The target is an acyl carrier protein from the Bacillus cereus group.

Target sequence: MKSISNINDTIQKFVVEIEPRNQLPLELNSNFIDDLWFDSLSFIALIVSIETEYDIEINPENLVLDEIKTIEDLSILIFNTLKEKE

Starting nanobody, numbered sequentially along the chain: QVQLVESGGGLVQTGDSLRLSCAASGRTSSLVVMGWFRQAPGKERELVAAITVSRGTPYYADFAKGRFTISRDNAKNMLYLRMSSLKPEDTAVYYCAAIAIDTSGPRPTHHRYWGQGTQVTVSS

Co-folded model of the target and the binder:
């Protein structure tokens, strides 16, 4: 089982790969749109990277940007998804 | 190293349907996501719809749900947007966009590509 801290680190790595203007370390409350230079397409690219890394499928209905705004929000979603797959 | 060319725009009337196409060429095997954006005069560019390359999972902006359908032909590297029930507020330049993975450096990076855009004008 991946820890939430490990998931946070993985997300931050992908964020920098997708949008290199970002520099590690990133704050967990950083907002993808407002703080991290993302748009909707780059956010979807992040989801693809995560799905590949963890061999999971994330239901698009769970990815409403009004509810998943920050690194921490996404980390919790991924953690819960992995826990249920167990 | 990926080229995107849109087609299918034009002048239509309120209520009409229109299909936009985007041909992708070059290193298309590196693509991870493709999508359509639009920009009306004086407005910011906004996502219309996107689709993932591997699974074909679609994503839609709220204004597009129920009216627009995104799809992709893997064999031909074509991206489509079928637009129905068009309204004057859908008038914009529509852009095809894609993100690809670049593995030539010390770590993977993603690169974004844009087409030149195709005009859609919906008259009342």
């Amino acid at each position: 089982m991946k820890s939430i801290s490990n998931i946070n680190d993985t997300i931050q790595k992908f964020v920098v790969e997708i949008e290199p203007r970002n520099q590690l370390p990133l704050e967990l409350n950083s907002n993808f749109i407002d703080d991290l230079w993302f748009d909707s397409l780059s956010f979807i690219a992040l989801i693809v990277s995560i799905e590949t890394e963890y061999d999971i499928e994330i239901n698009p209905e769970n990815l409403v940007l009004d509810e998943i705004k920050t690194i921490e929000d996404l980390s919790i979603l991924i953690f819960n998804t992995l826990k249920e797959k167990e | 190293q990926v080229q995107l060319v849109e087609s299918g725009g034009g002048l239509v009337q309120t209520g009409d349907s229109l299909r936009l196409s985007c041909a992708a060429s070059g290193r298309t095997s590196s693509l991870v996501v493709m999508g359509w954006f639009r920009q009306a005069p004086g407005k910011e560019r906004e996502l219309v719809a996107a689709i993932t390359v591997s699974r074909g999972t679609p994503y839609y902006a709220d204004f597009a749900k129920g009216r627009f359908t995104i799809s992709r032909d893997n064999a031909k590297n074509m991206l489509y947007l079928r637009m129905s029930s068009l309204k004057p507020e859908d008038t914009a330049v529509y852009y095809c966009a894609a993100i690809a993975i670049d593995t030539s450096g010390p770590r993977p990076t993603h690169h974004r590509y844009w087409g030149q855009g195709t005009q859609v004008t919906v008259s009342s």

All structures and binding changes here are computed predictions, not measurements.

Does R55N+Y59F make the nanobody stick better? In its CDR2 loop, R55 forms a salt bridge with target E57, while Y59 rests against target I44, P60 and L63.

Result: No, predicted binding is much worse. F59 keeps the tyrosine's contacts, but the short, neutral N55 hardly reaches E57, making the lost salt bridge the likelier culprit. The starting design remains the best design so far, and each trial builds on it until one does better.

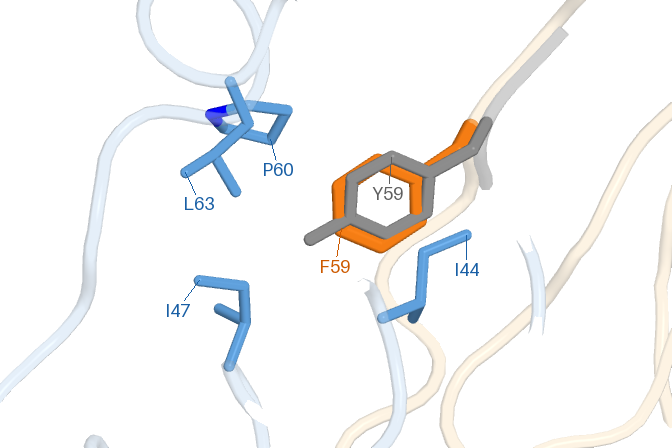
Y59F beside target I44, I47, P60 and L63, with the old side chain gray, the new one orange and the target blue. The close-ups each come from a single predicted structure, whose polar contacts are dashed; only those that persist from model to model count as bonds in the text.

Would A98M+P108M+H110N count as affinity maturation? All three sit in CDR3, where A98 grazes target L41, P108 grazes E17 and H110 leans on I18.

Result: No, predicted affinity erodes. M108 now rests on target E17, N110 still meets I18, and the binder's R55 gains a salt bridge to E51. These contacts don't explain the decline.

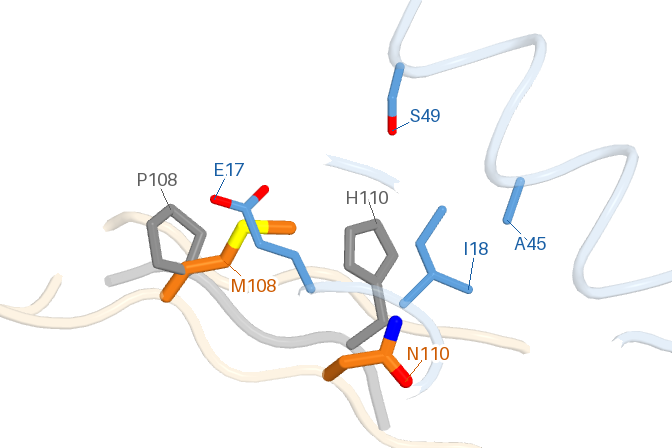
H110N and P108M near target E17, I18, A45 and S49.

With V33F+A97V, is binding tightened or loosened? V33 in CDR1 nestles against target L41, I44 and A45, and A97 in CDR3 just brushes L41.

Result: Greatly loosened, by the look of the prediction. No reliable bound arrangement emerges. Both side chains grow, so crowding against the target's helix is plausible.

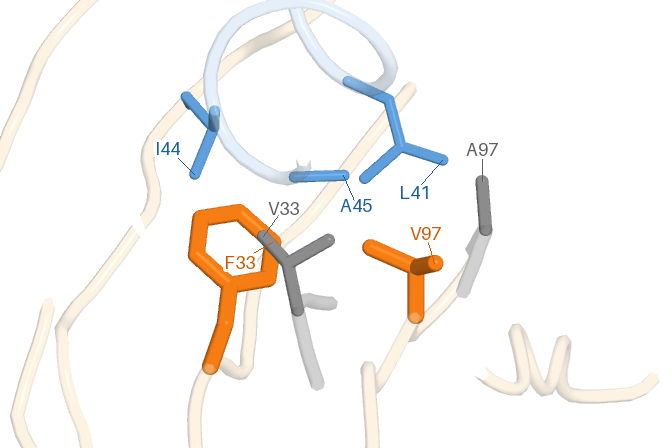
V33F and A97V with target L41, I44 and A45.

If R55G+Y59R were made, would the nanobody lose grip? R55 pairs with target E57, and Y59 covers I44, P60 and L63.

Result: Yes, its predicted grip loosens sharply, and its placement becomes uncertain. Glycine cannot form a salt bridge, and arginine probably suits the nonpolar patch less well than a ring.

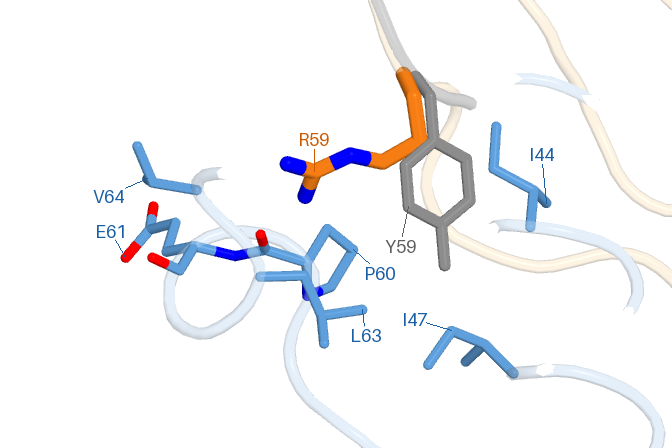
Y59R overlaid on the earlier pose, near target I44, P60 and L63.

Does T52N+R55G leave affinity intact? T52 in CDR2 sits against target V48, and R55 reaches E57.

Result: No, predicted affinity drops steeply. N52 still touches V48, but G55 makes no lasting contact. Elsewhere, the binder's V33 trades target L41 for V48, and I99 loses S42. Removing the arginine may let the interface slip.

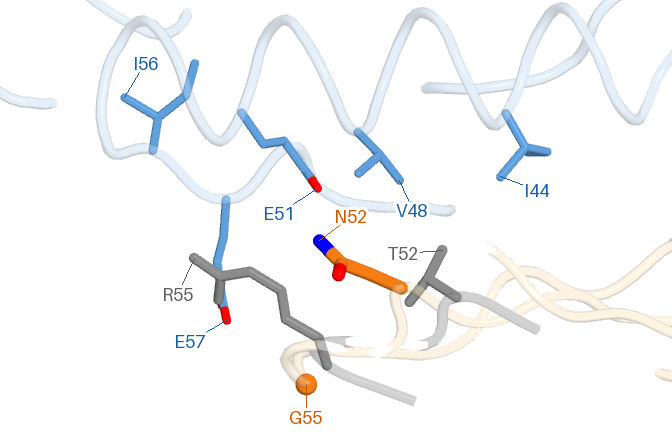
T52N and R55G with target V48, E51 and E57.

What does I99S+R112D do to binding? In CDR3, I99 lies across target L41, S42 and A45, while R112 touches L41 and forms a salt bridge with D39.

Result: Negative, and strongly so in the prediction. S99 keeps only L41, and D112 loses the bridge, although the binder's H110 gains a hydrogen bond to the backbone of target I18. Lost nonpolar surface and repulsion from D39 could both contribute.

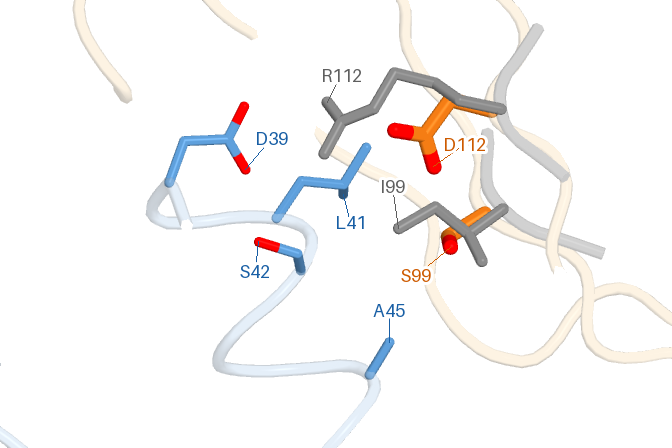
I99S and R112D with target D39, L41, S42 and A45.

Do the conservative changes R55K+I99L help the nanobody stick? R55 pairs with target E57, and I99 spans L41, S42 and A45.

Result: No, modelled binding is far worse. K55 only skims E57 and L99 only skims A45, though the binder's R112 adds a hydrogen bond to target S42. Charge and greasiness are preserved, which suggests that shape and reach matter too.

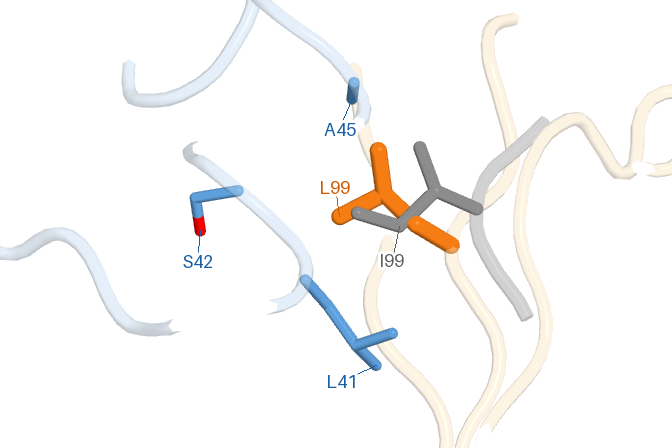
I99L beside target L41, S42 and A45.

Would V33Y+G35S+T109F mature affinity? V33 contacts target L41, I44 and A45, G35 in CDR1 lightly touches L41, and T109 in CDR3 lightly touches E17.

Result: No, computed affinity erodes badly, with no dependable pose. This echoes the variant carrying F33, hinting that a ring is too large there, though neither trial isolates it.

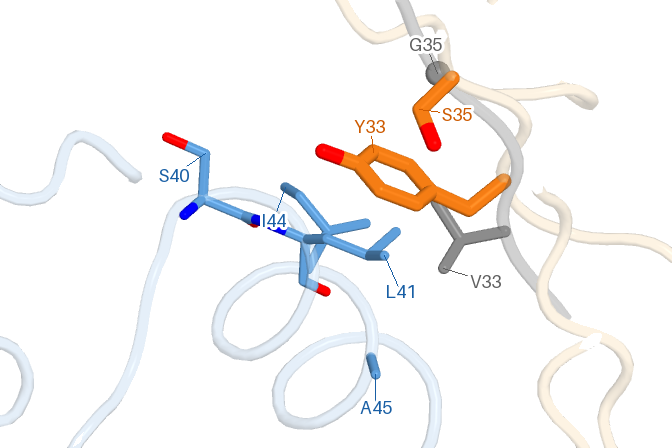
V33Y and G35S near target S40, L41, I44 and A45.

Does A97W+A98L+H110I tighten or loosen binding? Both alanines lie at the edge of target L41, and H110 rests on I18.

Result: Loosened considerably, going by the model, which cannot place the nanobody with confidence. Bulky replacements for the alanines may crowd the interface or disturb the base of CDR3.

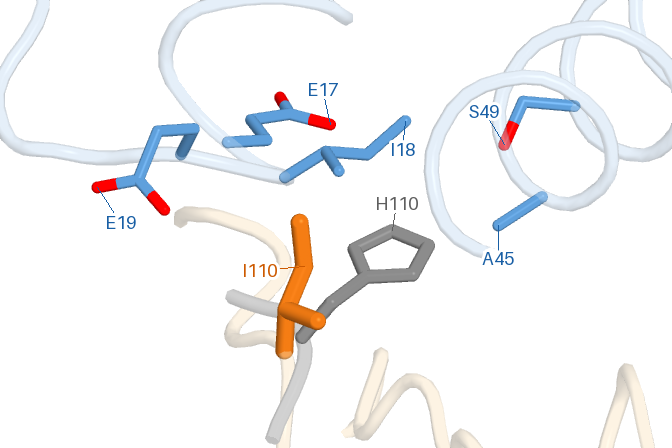
H110I superimposed on the earlier pose, near target E17, I18 and S49.

Would an A50D+I99Y+R112N variant lose its hold? A50 in CDR2 grazes target L41 and I44, I99 covers L41, S42 and A45, and R112 contacts D39 and L41.

Result: Yes, a much weaker hold is expected, and no clear pose forms. An acid beside nonpolar residues, a large ring at 99 and the missing bridge are all possible causes.

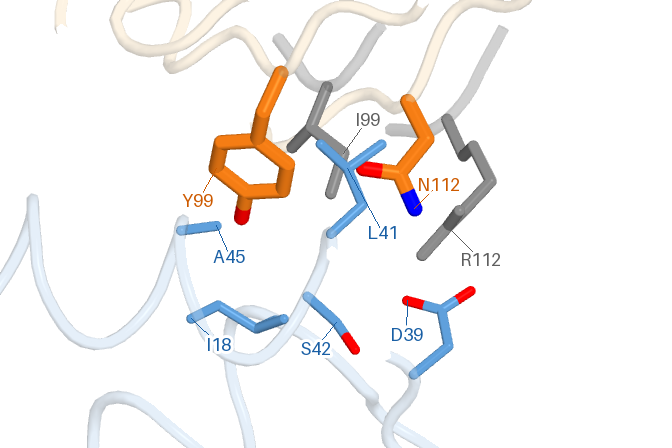
I99Y and R112N with target D39, L41, S42 and A45.

Does affinity survive G35A+A50F+Y59F? G35 brushes target L41, A50 brushes L41 and I44, and Y59 sits on I44, P60 and L63.

Result: No, predicted affinity falls a long way, and the nanobody shifts. A35 has no stable contact, F50 presses on target I44, and F59 now meets P60 and V64. Since F59 kept its contacts in the first trial, added bulk at 35 or 50 probably drives the movement.

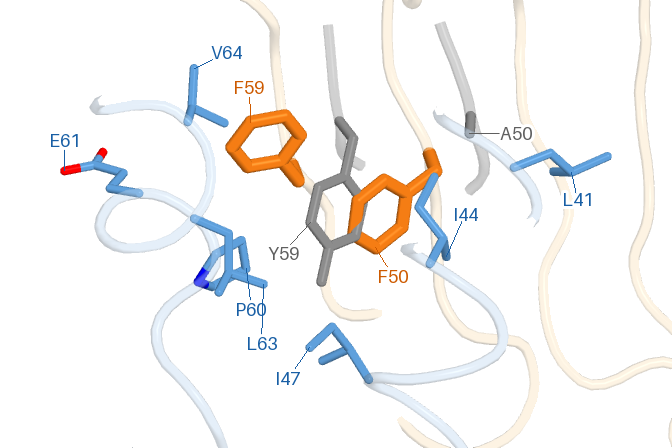
Y59F and A50F near target I44, P60, L63 and V64.

How does G35M+T52N+I99N affect binding? G35 is just within reach of target L41, T52 meets V48, and I99 lies on L41, S42 and A45.

Result: Negative, by a wide predicted margin, with no trustworthy pose. Methionine may not fit where glycine did, and asparagine is a polar substitute on a largely nonpolar surface.

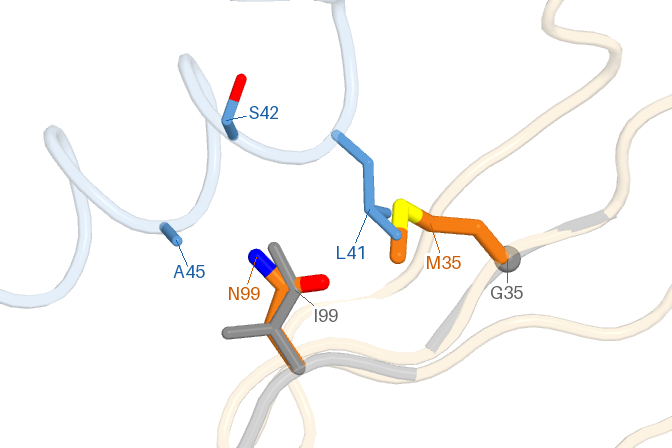
I99N and G35M laid onto the earlier pose, with target L41, S42 and A45.

Does R107P+T109V+H110Y make the nanobody stick better? Along CDR3, R107 has no consistent partner, T109 grazes target E17, and H110 leans on I18.

Result: Yes, predicted binding improves. Y110 lies against target E17 and I18 and hydrogen-bonds to S49, a good use of a ring tipped with a hydroxyl. P107 and V109 make no lasting contact but might shape the loop, so tyrosine cannot take sole credit. All three carry forward in the best design so far.

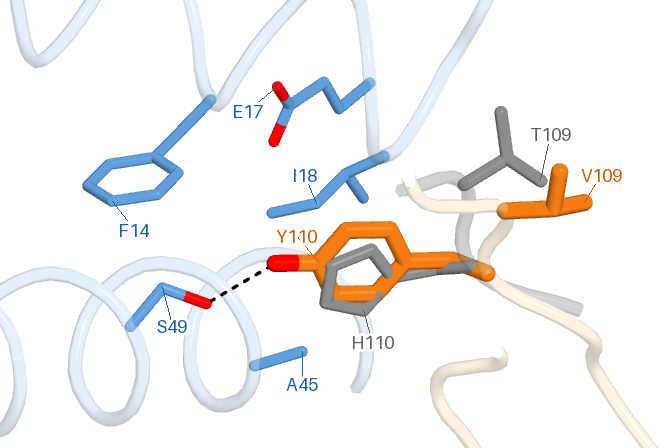
H110Y and T109V with target F14, E17, I18 and S49.

Is V33I+Y59H+P108V an affinity-maturing combination? V33 touches target L41, I44 and A45, Y59 covers I44, P60 and L63, and P108 now rests on E17.

Result: No, modelled affinity erodes severely. V108 keeps target E17, but I33 swaps L41 for V48 and H59 holds only I44. The binder's I99 also loses S42 and A45. Even slight growth at 33 may disturb the fit, and histidine covers less than tyrosine.

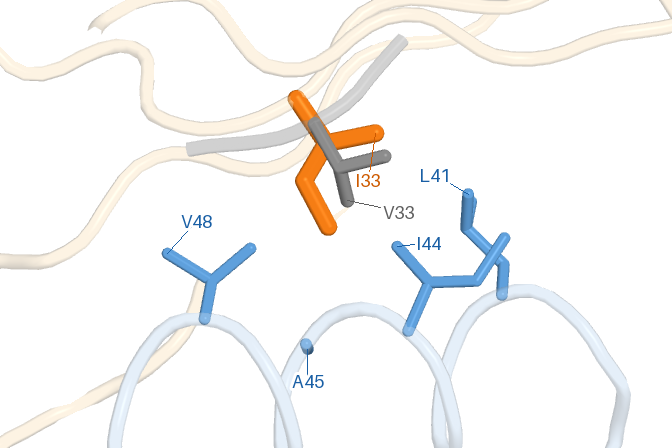
V33I beside target L41, I44, A45 and V48.

With R55K+R112L, is binding tighter or looser? R55 bridges to target E57 and now hydrogen-bonds to the I56 backbone, while R112 bridges to D39 and touches L41.

Result: Much looser, the prediction suggests, and the pose is unresolved. Lysine offers fewer hydrogen bonds than arginine and leucine's side chain offers none, so both polar anchors may suffer.

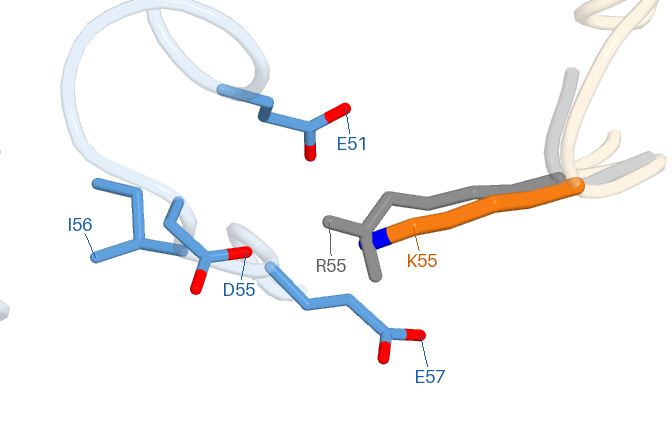
R55K placed on the earlier pose, near target E51, D55, I56 and E57.

Would I99T+P108Q+Y110K cost the nanobody its grip? I99 spans target L41, S42 and A45, P108 meets E17, and Y110 engages E17, I18 and S49.

Result: Yes, the computed grip weakens greatly. T99 and Q108 only skim the target, and K110 finds no steady partner despite the acidic E17 nearby. Close packing seems to matter more here than charge.

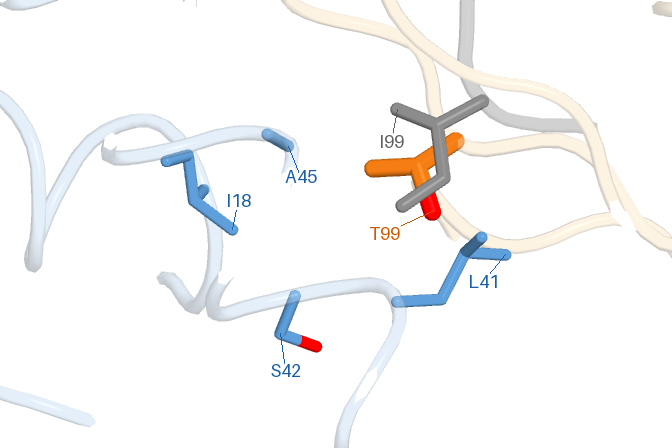
I99T with target I18, L41, S42 and A45.

Does P58R+R112Q leave affinity intact? P58 in CDR2 grazes target P60, and R112 touches L41 and forms its salt bridge with D39.

Result: Predicted affinity actually increases. R58 still only grazes P60, while Q112 hydrogen-bonds to D39 and gives up L41. A neutral donor appears sufficient there, but the contacts don't explain the gain or show which change supplies it. Both are kept.

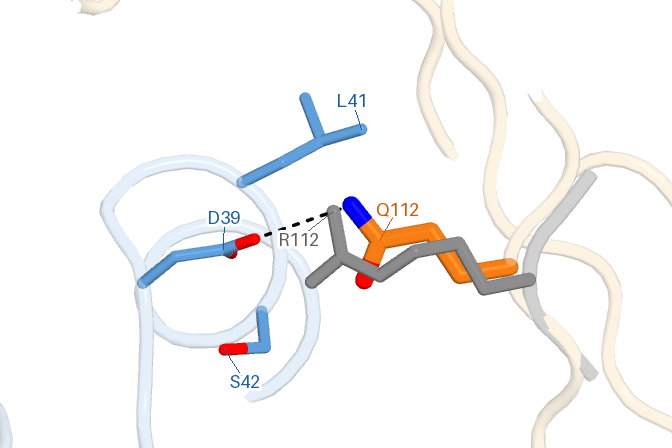
R112Q beside target D39, L41 and S42.

The overall best design carries P58R+R107P+T109V+H110Y+R112Q. It has a confidently modelled interface and is predicted to bind far better than the start.

Final sequence: QVQLVESGGGLVQTGDSLRLSCAASGRTSSLVVMGWFRQAPGKERELVAAITVSRGTRYYADFAKGRFTISRDNAKNMLYLRMSSLKPEDTAVYYCAAIAIDTSGPPPVYHQYWGQGTQVTVSS

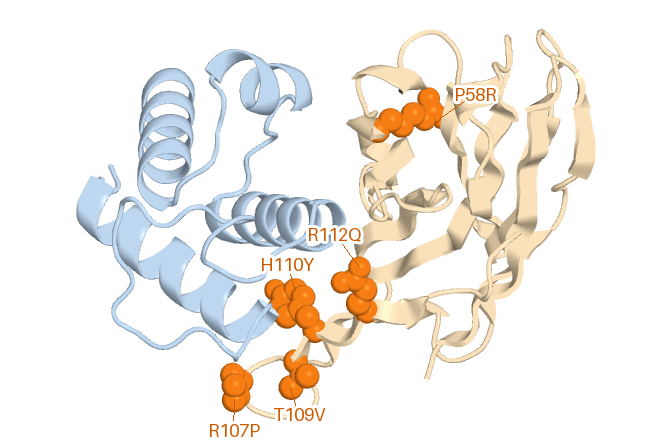
The final complex, with the target pale blue, the binder pale orange and the changed side chains as orange spheres.

So what does this target want? The predictions favor compact, branched side chains against the helical face formed by its L41, I44, A45 and V48: the binder's V33, I99 and T52, supported by framework F37 and L47. They favor a broad aromatic ring, Y59, over target I44, P60 and L63. Around that core, the best design has R55 reaching target E57 and the I56 backbone, Q112 donating a hydrogen bond to D39, and Y110 covering E17 and I18 while bonding to S49.

Because changes always came in groups, the warnings are tentative. The predictions argue against adding bulk at binder positions 33, 35, 50, 97 and 98, placing an acid opposite target D39, and replacing R55 or I99, even with close relatives.